# Nanobody substitutions against a DUF503 protein

The target was a DUF503 domain-containing protein from an unclassified Candidatus Aminicenantes bacterium, and the sequence used may represent one domain of it.

Target sequence: MIIGLLEIELYFPSSHSLKEKRKILHRIKDKIQKKYNVALAELDYLDKWQRSRLGFVTLNNNKNLIVSIFNKIITEIDFLAEGEITFHQVNFW

The site ran along a helix bearing N71, I74, T75, E76, D78, F79 and L80, then through a short loop into a strand bearing E84, I85 and H88. It offered a mix of acidic side chains, nonpolar surface and backbone groups.

Starting nanobody (VHH): QLQLVESGGGLVQAGGSMRLSCAASGFGVIVSMGWHRQAPGKQRELVAKIRGDDTIYDDSVKGRFTISRDNTKNTVYLQMNSLKVEDTAVYYCAALVFRRGRYRFYWGQGTQVTVSS

The two are predicted to dock like this:
């Protein structure tokens, strides 16, 4: 059993309220959770208008499959986001 | 590292056309490229993005702007037709790049587009 955690930090230059950020995050969450079997949460910057840290966790017997899923999540968020991925990190157990 | 260099900006009359280019140089696999713009006193906003065959356009530019890519030159283009005064902005090239197991986002320096009536 392998547990994977992907963390992504995002910057949203066009967001000027928590309401606008939440709309962006809702679009991301909806798209990702429909496509991939992952648990998702906002981990930091909850009260910042232009920043977020998202966490994605899944488990599998195959580490390469987890890596593939996380790469797809990163590229989908990039394509969906009206902003910039400023940092990402992957950890396994 | 990767560098993005924009070209093609300038002054154009409303109703006119302009083509922006952004050449990428450096190391890494370019996953996606796009254009953002920032008008005076306004926030930076997405204009268009391309990833493989997939494109996204802001509603304000659909039907007027076309993003395209030349993979042999690592260059993205923005063809801007039927330009309006409200299209006046600094246009920034952006790219998501994969290298050594990591993704990084890069910005160009920007090119000014001014649309006069």
């Amino acid at each position: 059993m392998i547990i994977g955690l992907l963390e992504i930090e995002l910057y949203f230059p066009s967001s000027h309220s928590l309401k606008e950020k939440r709309k962006i995050l809702h679009r991301i969450k909806d798209k990702i959770q429909k496509k991939y079997n992952v648990a998702l949460a906002e981990l930091d910057y909850l009260d910042k208008w232009q920043r977020s840290r998202l966490g994605f966790v899944t488990l599998n017997n195959n580490k390469n499959l987890i890596v593939s899923i996380f790469n797809k999540i990163i590229t989908e968020i990039d394509f969906l986001a009206e902003g910039e991925i400023t940092f990402h990190q992957v950890n396994f157990w | 590292q990767l560098q993005l260099v924009e070209s093609g900006g300038g002054l154009v009359q409303a109703g006119g056309s302009m083509r922006l280019s952004c050449a990428a140089s450096g190391f890494g696999v370019i996953v996606s490229m796009g254009w953002h713009r920032q008008a005076p006193g306004k926030q930076r906003e997405l204009v268009a993005k391309i990833r493989g065959d997939d494109t996204i356009y802001d509603d304000s530019v659909k039907g007027r702007f076309t993003i395209s890519r030349d993979n042999t030159k690592n260059t993205v283009y923005l063809q801007m037709n039927s330009l309006k005064v409200e299209d006046t902005a600094v246009y920034y090239c952006a790219a998501l790049v994969f290298r050594r197991g990591r993704y990084r986002f890069y910005w160009g320096q920007g090119t000014q587009v001014t649309v006069s009536s």

Residues are numbered sequentially along each chain, without an antibody numbering scheme. Every structure was a prediction, and each verdict on binding came from scoring the modelled interface rather than from measurement.

In the starting design, which served as the first baseline, binder S32, K49 and L96 gathered around target D78, while binder K49, R51, D54 and I56 lay against target F79. Binder Y103 spanned the helix and strand, and binder F105 and W107 met target E84.

## 1. R51F/F105K

This candidate, altered in CDR2 and CDR3, scored below the baseline. Binder R51 had formed a salt bridge with target E76, hydrogen-bonded to the T75 backbone and leaned on F79, while binder F105 had rested against target E84. Phenylalanine could supply neither polar contact of the arginine. However, the variant had no reliable pose, and the effects of the two substitutions could not be separated.

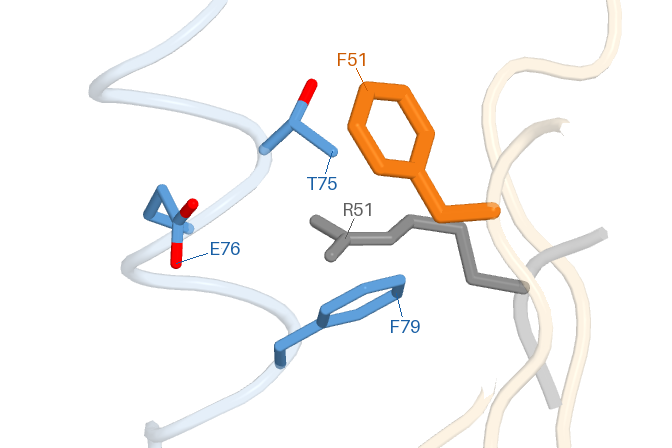
R51F is shown near target T75, E76 and F79, with the old side chain in gray, the new one in orange and target residues in blue. Only one of the repeated predictions is pictured each time, with dashes for its possible hydrogen bonds; the text goes by what most predictions agree on, which may be fewer bonds.

## 2. R51K

R51K alone gave a poorer predicted binder, which the model could not place with confidence. Lysine kept the positive charge, so charge alone seemed insufficient. The longer reach and branched guanidinium group of arginine may have been needed to engage target E76 and the T75 backbone together.

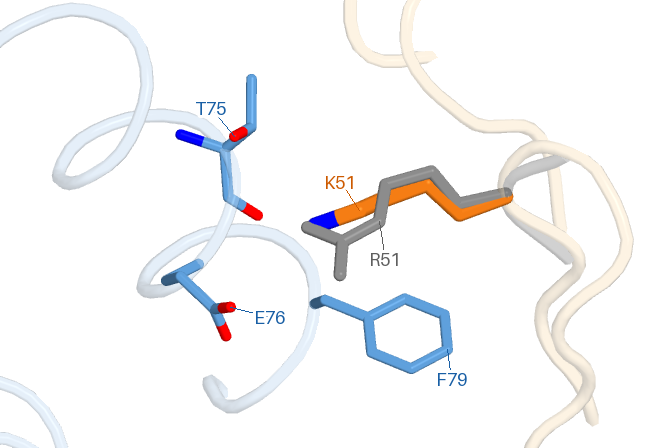
R51K is overlaid on the baseline pose beside target T75, E76 and F79.

## 3. L96I/G101R

The predicted effect of these two CDR3 substitutions was negative. Binder L96 had sat against target D78, and binder G101 had only grazed target H88. Isoleucine branches closer to the backbone than leucine, and replacing glycine restricts a loop, so either might have disturbed CDR3. No dependable pose was available to distinguish these explanations.

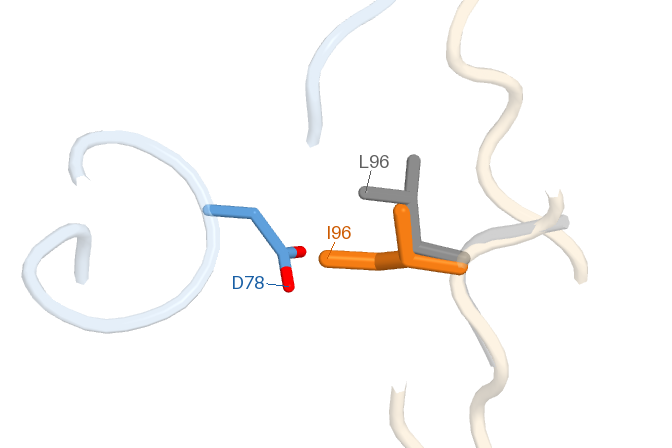
L96I is superimposed on the baseline pose next to target D78.

## 4. L96N/F105M

With L96N/F105M, the nanobody was less likely to bind, by the model. A polar amide replaced the leucine beside target D78, and a flexible chain replaced the ring against target E84. The new contacts were uncertain, but poorer packing by CDR3 was a plausible cause.

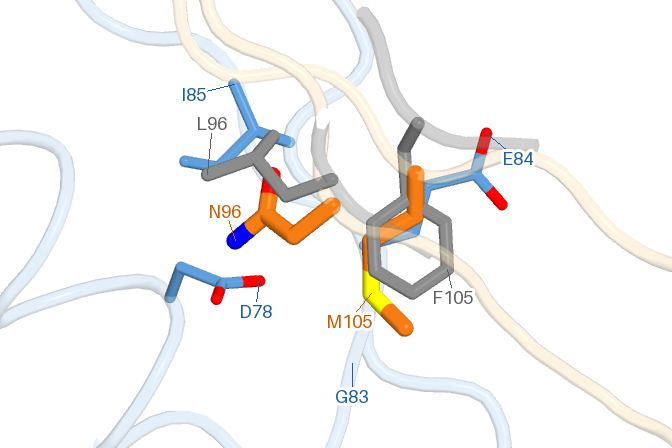
F105M and L96N are laid onto the baseline pose with target D78, G83, E84 and I85.

## 5. R102K/F105Y

This CDR3 pair was predicted to bind better and became the baseline. Binder position 102 only brushed target H88, whether arginine or lysine. Binder Y105 kept the ring contact with target E84, added packing against D78 and I85, and hydrogen-bonded to D78. In the framework, binder R44 gained a salt bridge to target E84 as binder W107 lost its hydrogen bond to that residue. The contacts pointed to the tyrosine hydroxyl as the likelier contributor, although neither substitution was tested alone.

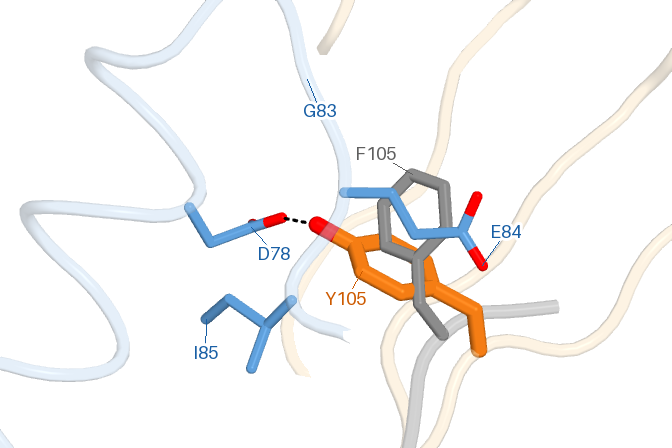
F105Y is shown among target D78, G83, E84 and I85.

## 6. Y103F

Y103F, in CDR3, scored about level with the baseline and was not kept. Binder Y103 had packed against target N71, I74, T75 and H88, with a hydrogen bond to N71 and another from its backbone to H88. Phenylalanine lost both bonds but preserved the packing, suggesting that the ring did most of the work.

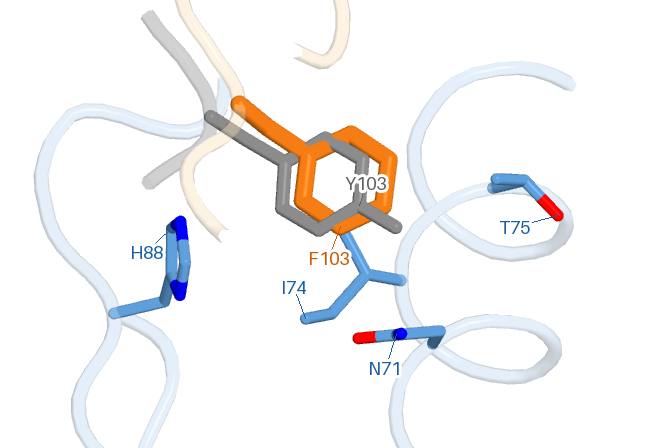
Y103F is shown against target N71, I74, T75 and H88.

## 7. Y103T

Threonine at the same position made a far poorer predicted binder, with no trustworthy pose. Its short side chain probably could not stretch between the target helix and H88 as either aromatic ring had, and having a hydroxyl did not compensate.

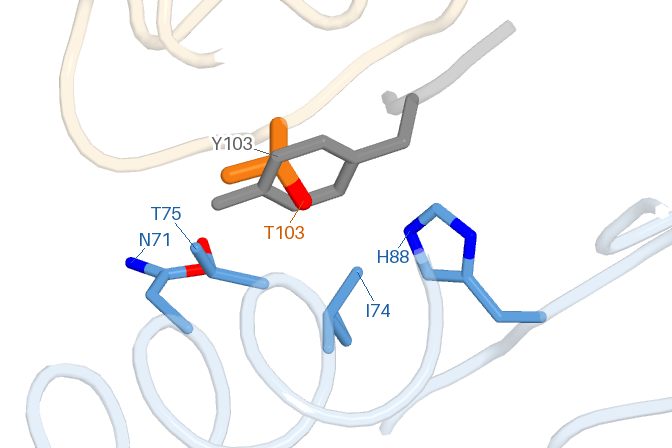
Y103T appears with target N71, I74, T75 and H88.

## 8. D54V/Y103N

This candidate scored far below the baseline. Binder D54, in CDR2, had touched target F79, but the variant's contacts could not be established. Given the threonine result, losing the ring at binder position 103 could have accounted for the drop, leaving the effect of valine unknown.

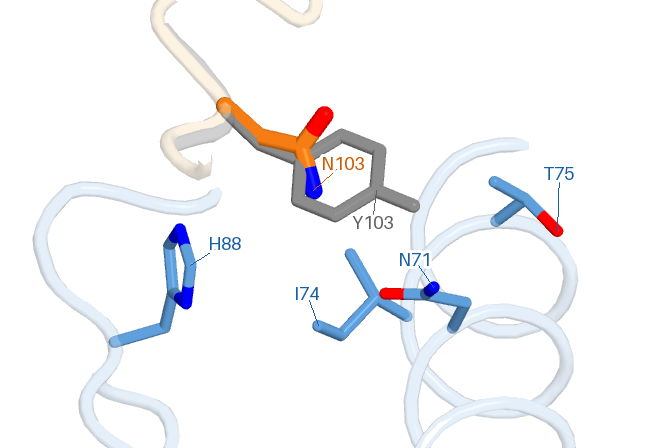
Y103N is overlaid on the baseline pose near target N71, I74, T75 and H88.

## 9. L96K/G101N

The predicted effect of L96K/G101N was strongly negative, and no convincing pose emerged. A lysine near target D78 might look complementary, but the leucine it replaced had provided nonpolar packing, and burying a charge there may have cost more than it returned. Replacing the flexible binder G101 near target H88 could also have contributed.

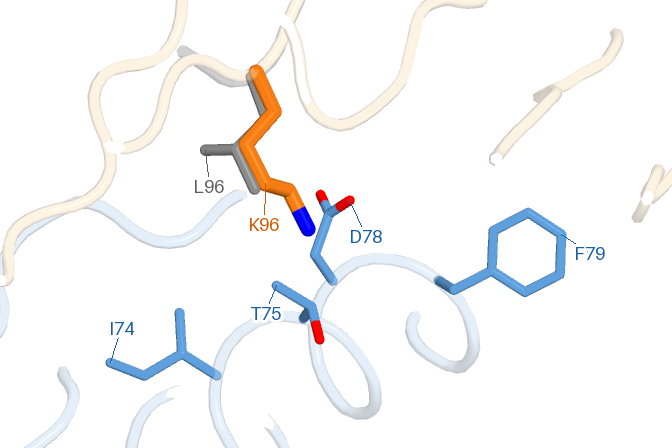
L96K is placed on the baseline pose among target I74, T75, D78 and F79.

## 10. L96F

L96F produced a better predicted binder and was carried forward. Binder F96 kept the contact with target D78 and also reached I74, while binder Y105 gained a hydrogen bond to the target I85 backbone. The larger hydrophobic side chain appeared to fill space beside the helix. Isoleucine, asparagine and lysine had offered no such ring, though each had come with a second substitution.

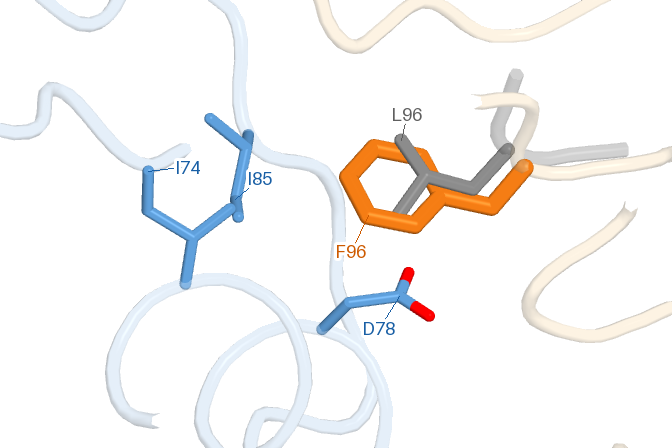
L96F is shown beside target I74, D78 and I85.

## 11. I56Y/Y103N

This pair was predicted to bind much worse than the new baseline. Binder I56, in CDR2, had rested on target F79, and the variant could not be positioned reliably. As before, removing the aromatic ring at binder position 103 accompanied a large loss, so little could be inferred about tyrosine at 56.

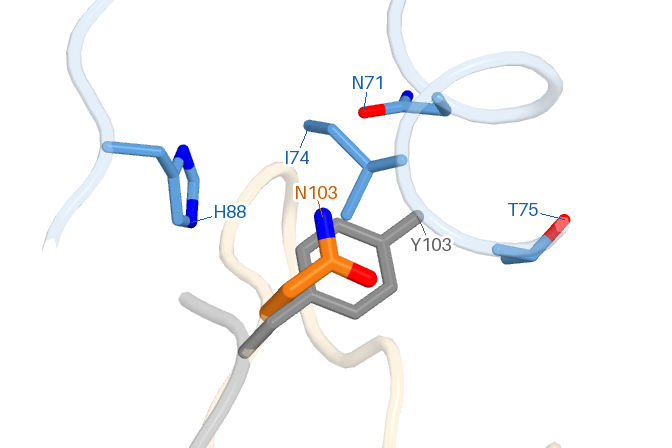
Y103N is drawn with target N71, I74, T75 and H88.

## 12. I56N

With I56N, the nanobody was more likely to bind, by the model, and this candidate became the baseline. Binder N56 still lay against target F79 and added hydrogen bonds to the backbone of F79 and L80, which isoleucine's side chain could not make. These apparently outweighed two losses: the bond from binder Y105 to the target I85 backbone, and the packing of binder W107 against target E84.

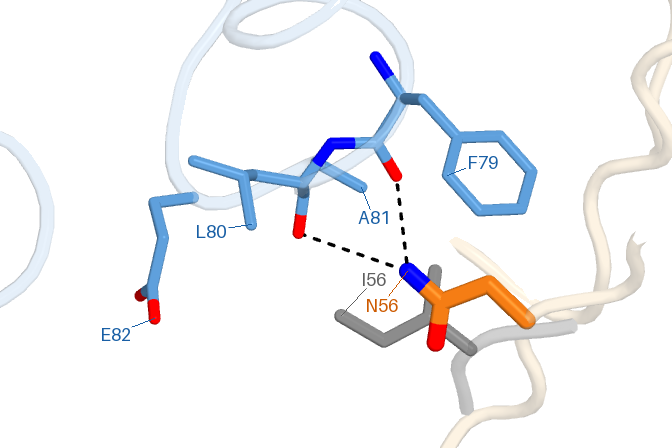
I56N is shown next to target F79, L80, A81 and E82.

## 13. N56A

N56A scored below the baseline. Alanine still touched target F79 but made neither backbone hydrogen bond. This supported the inference that the amide gave asparagine its advantage over both nonpolar residues, and binder N56 stayed.

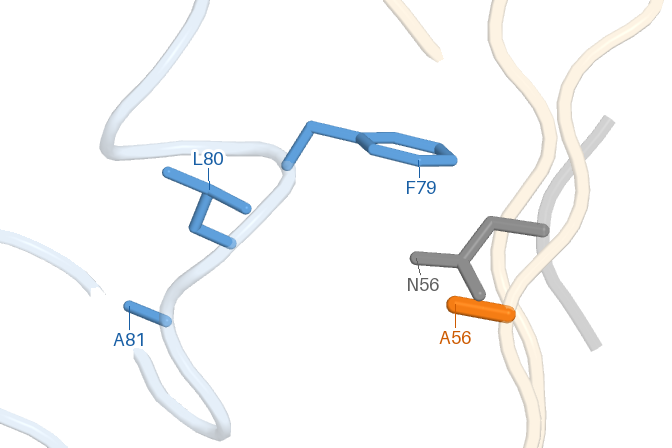
N56A appears alongside target F79, L80 and A81.

## 14. Y105D

Y105D left the nanobody far less likely to bind, by the model, and without a credible pose. It removed the ring that had contacted target D78, E84 and I85, along with the hydroxyl bonded to D78. It also introduced a negative charge where two target carboxylates would probably repel it.

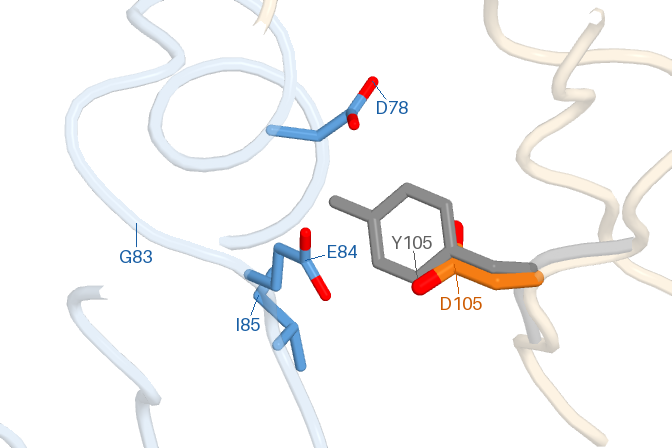
Y105D is superimposed on the baseline pose with target D78, G83, E84 and I85.

## 15. S32K

The CDR1 substitution S32K was predicted to bind much worse. Binder S32 had hydrogen-bonded to target D78, which already paired with binder K49 and was flanked by binder F96 and Y105. The variant's pose was unresolved, but a long lysine probably did not fit this crowded spot despite its complementary charge.

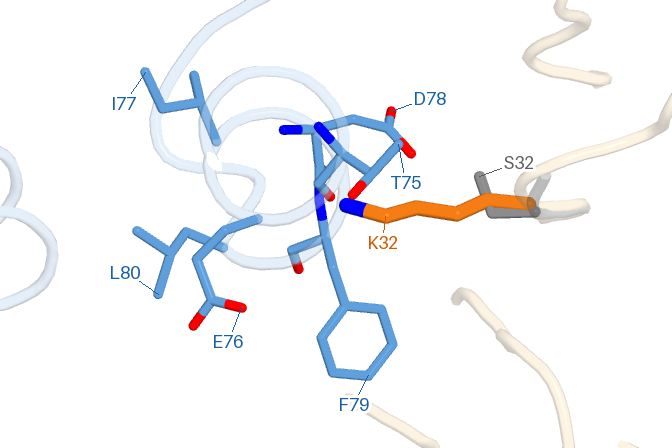
S32K is laid onto the baseline pose beside target T75, E76, I77, D78, F79 and L80.

## 16. R51Y

R51Y scored far below the baseline. Tyrosine lay against target T75 and F79 but lost the salt bridge to E76 and the hydrogen bond to the T75 backbone. Binder Y105 regained its bond to the target I85 backbone, which did not make up the difference. Together with the lysine result, this suggested that the position needed both the charge and the geometry of arginine.

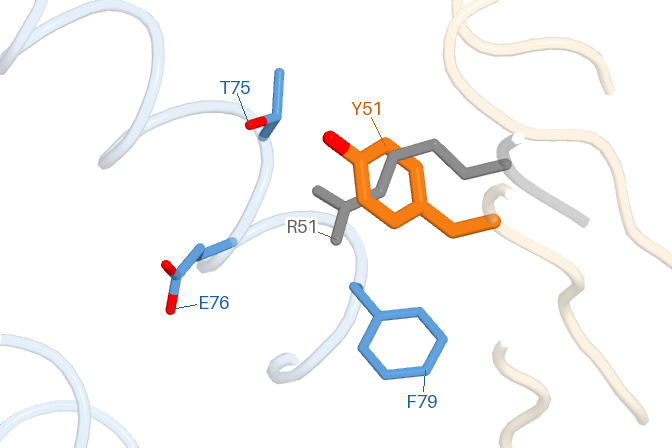
R51Y is shown with target T75, E76 and F79.

## The resulting design and the target's preferences

The best design was candidate 12, carrying I56N/L96F/R102K/F105Y. It was predicted to bind far better than the start, and its interface was modelled with moderate confidence.

Final sequence: QLQLVESGGGLVQAGGSMRLSCAASGFGVIVSMGWHRQAPGKQRELVAKIRGDDTNYDDSVKGRFTISRDNTKNTVYLQMNSLKVEDTAVYYCAAFVFRRGKYRYYWGQGTQVTVSS

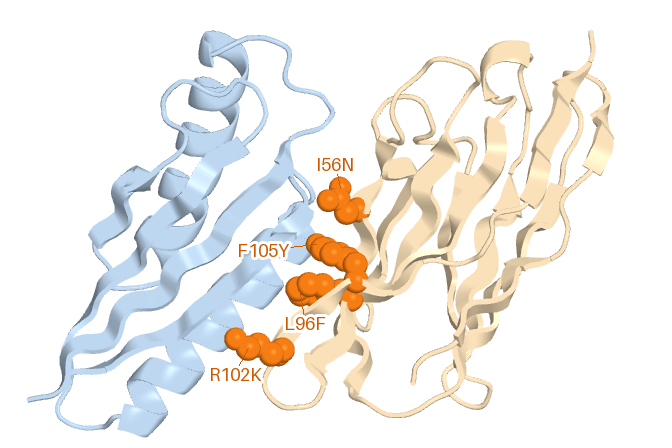
The final complex is shown with the target in pale blue, the binder in pale orange and the side chains that differ from the start as orange spheres.

The predictions favored a binder that surrounded target D78 with a small hydrogen-bonding serine at 32, a salt-bridging lysine at 49, a phenylalanine at 96 that also reached target I74, and a tyrosine at 105. Along the helix, they favored arginine at binder position 51 for target E76 and the T75 backbone, and asparagine at 56 for the backbone of target F79 and L80. Binder position 103 called for an aromatic ring, either tyrosine or phenylalanine, between the helix and target H88. Framework R44 supplied a partner for target E84, though neither it nor binder K49 was varied.

The predictions disfavored replacing binder R51, even with lysine, and placing a small polar residue at 103, aspartate at 105 or lysine at 32. Although the site was acidic, they rewarded well-fitted rings and well-placed hydrogen bonds, and no candidate with added positive charge scored above its baseline.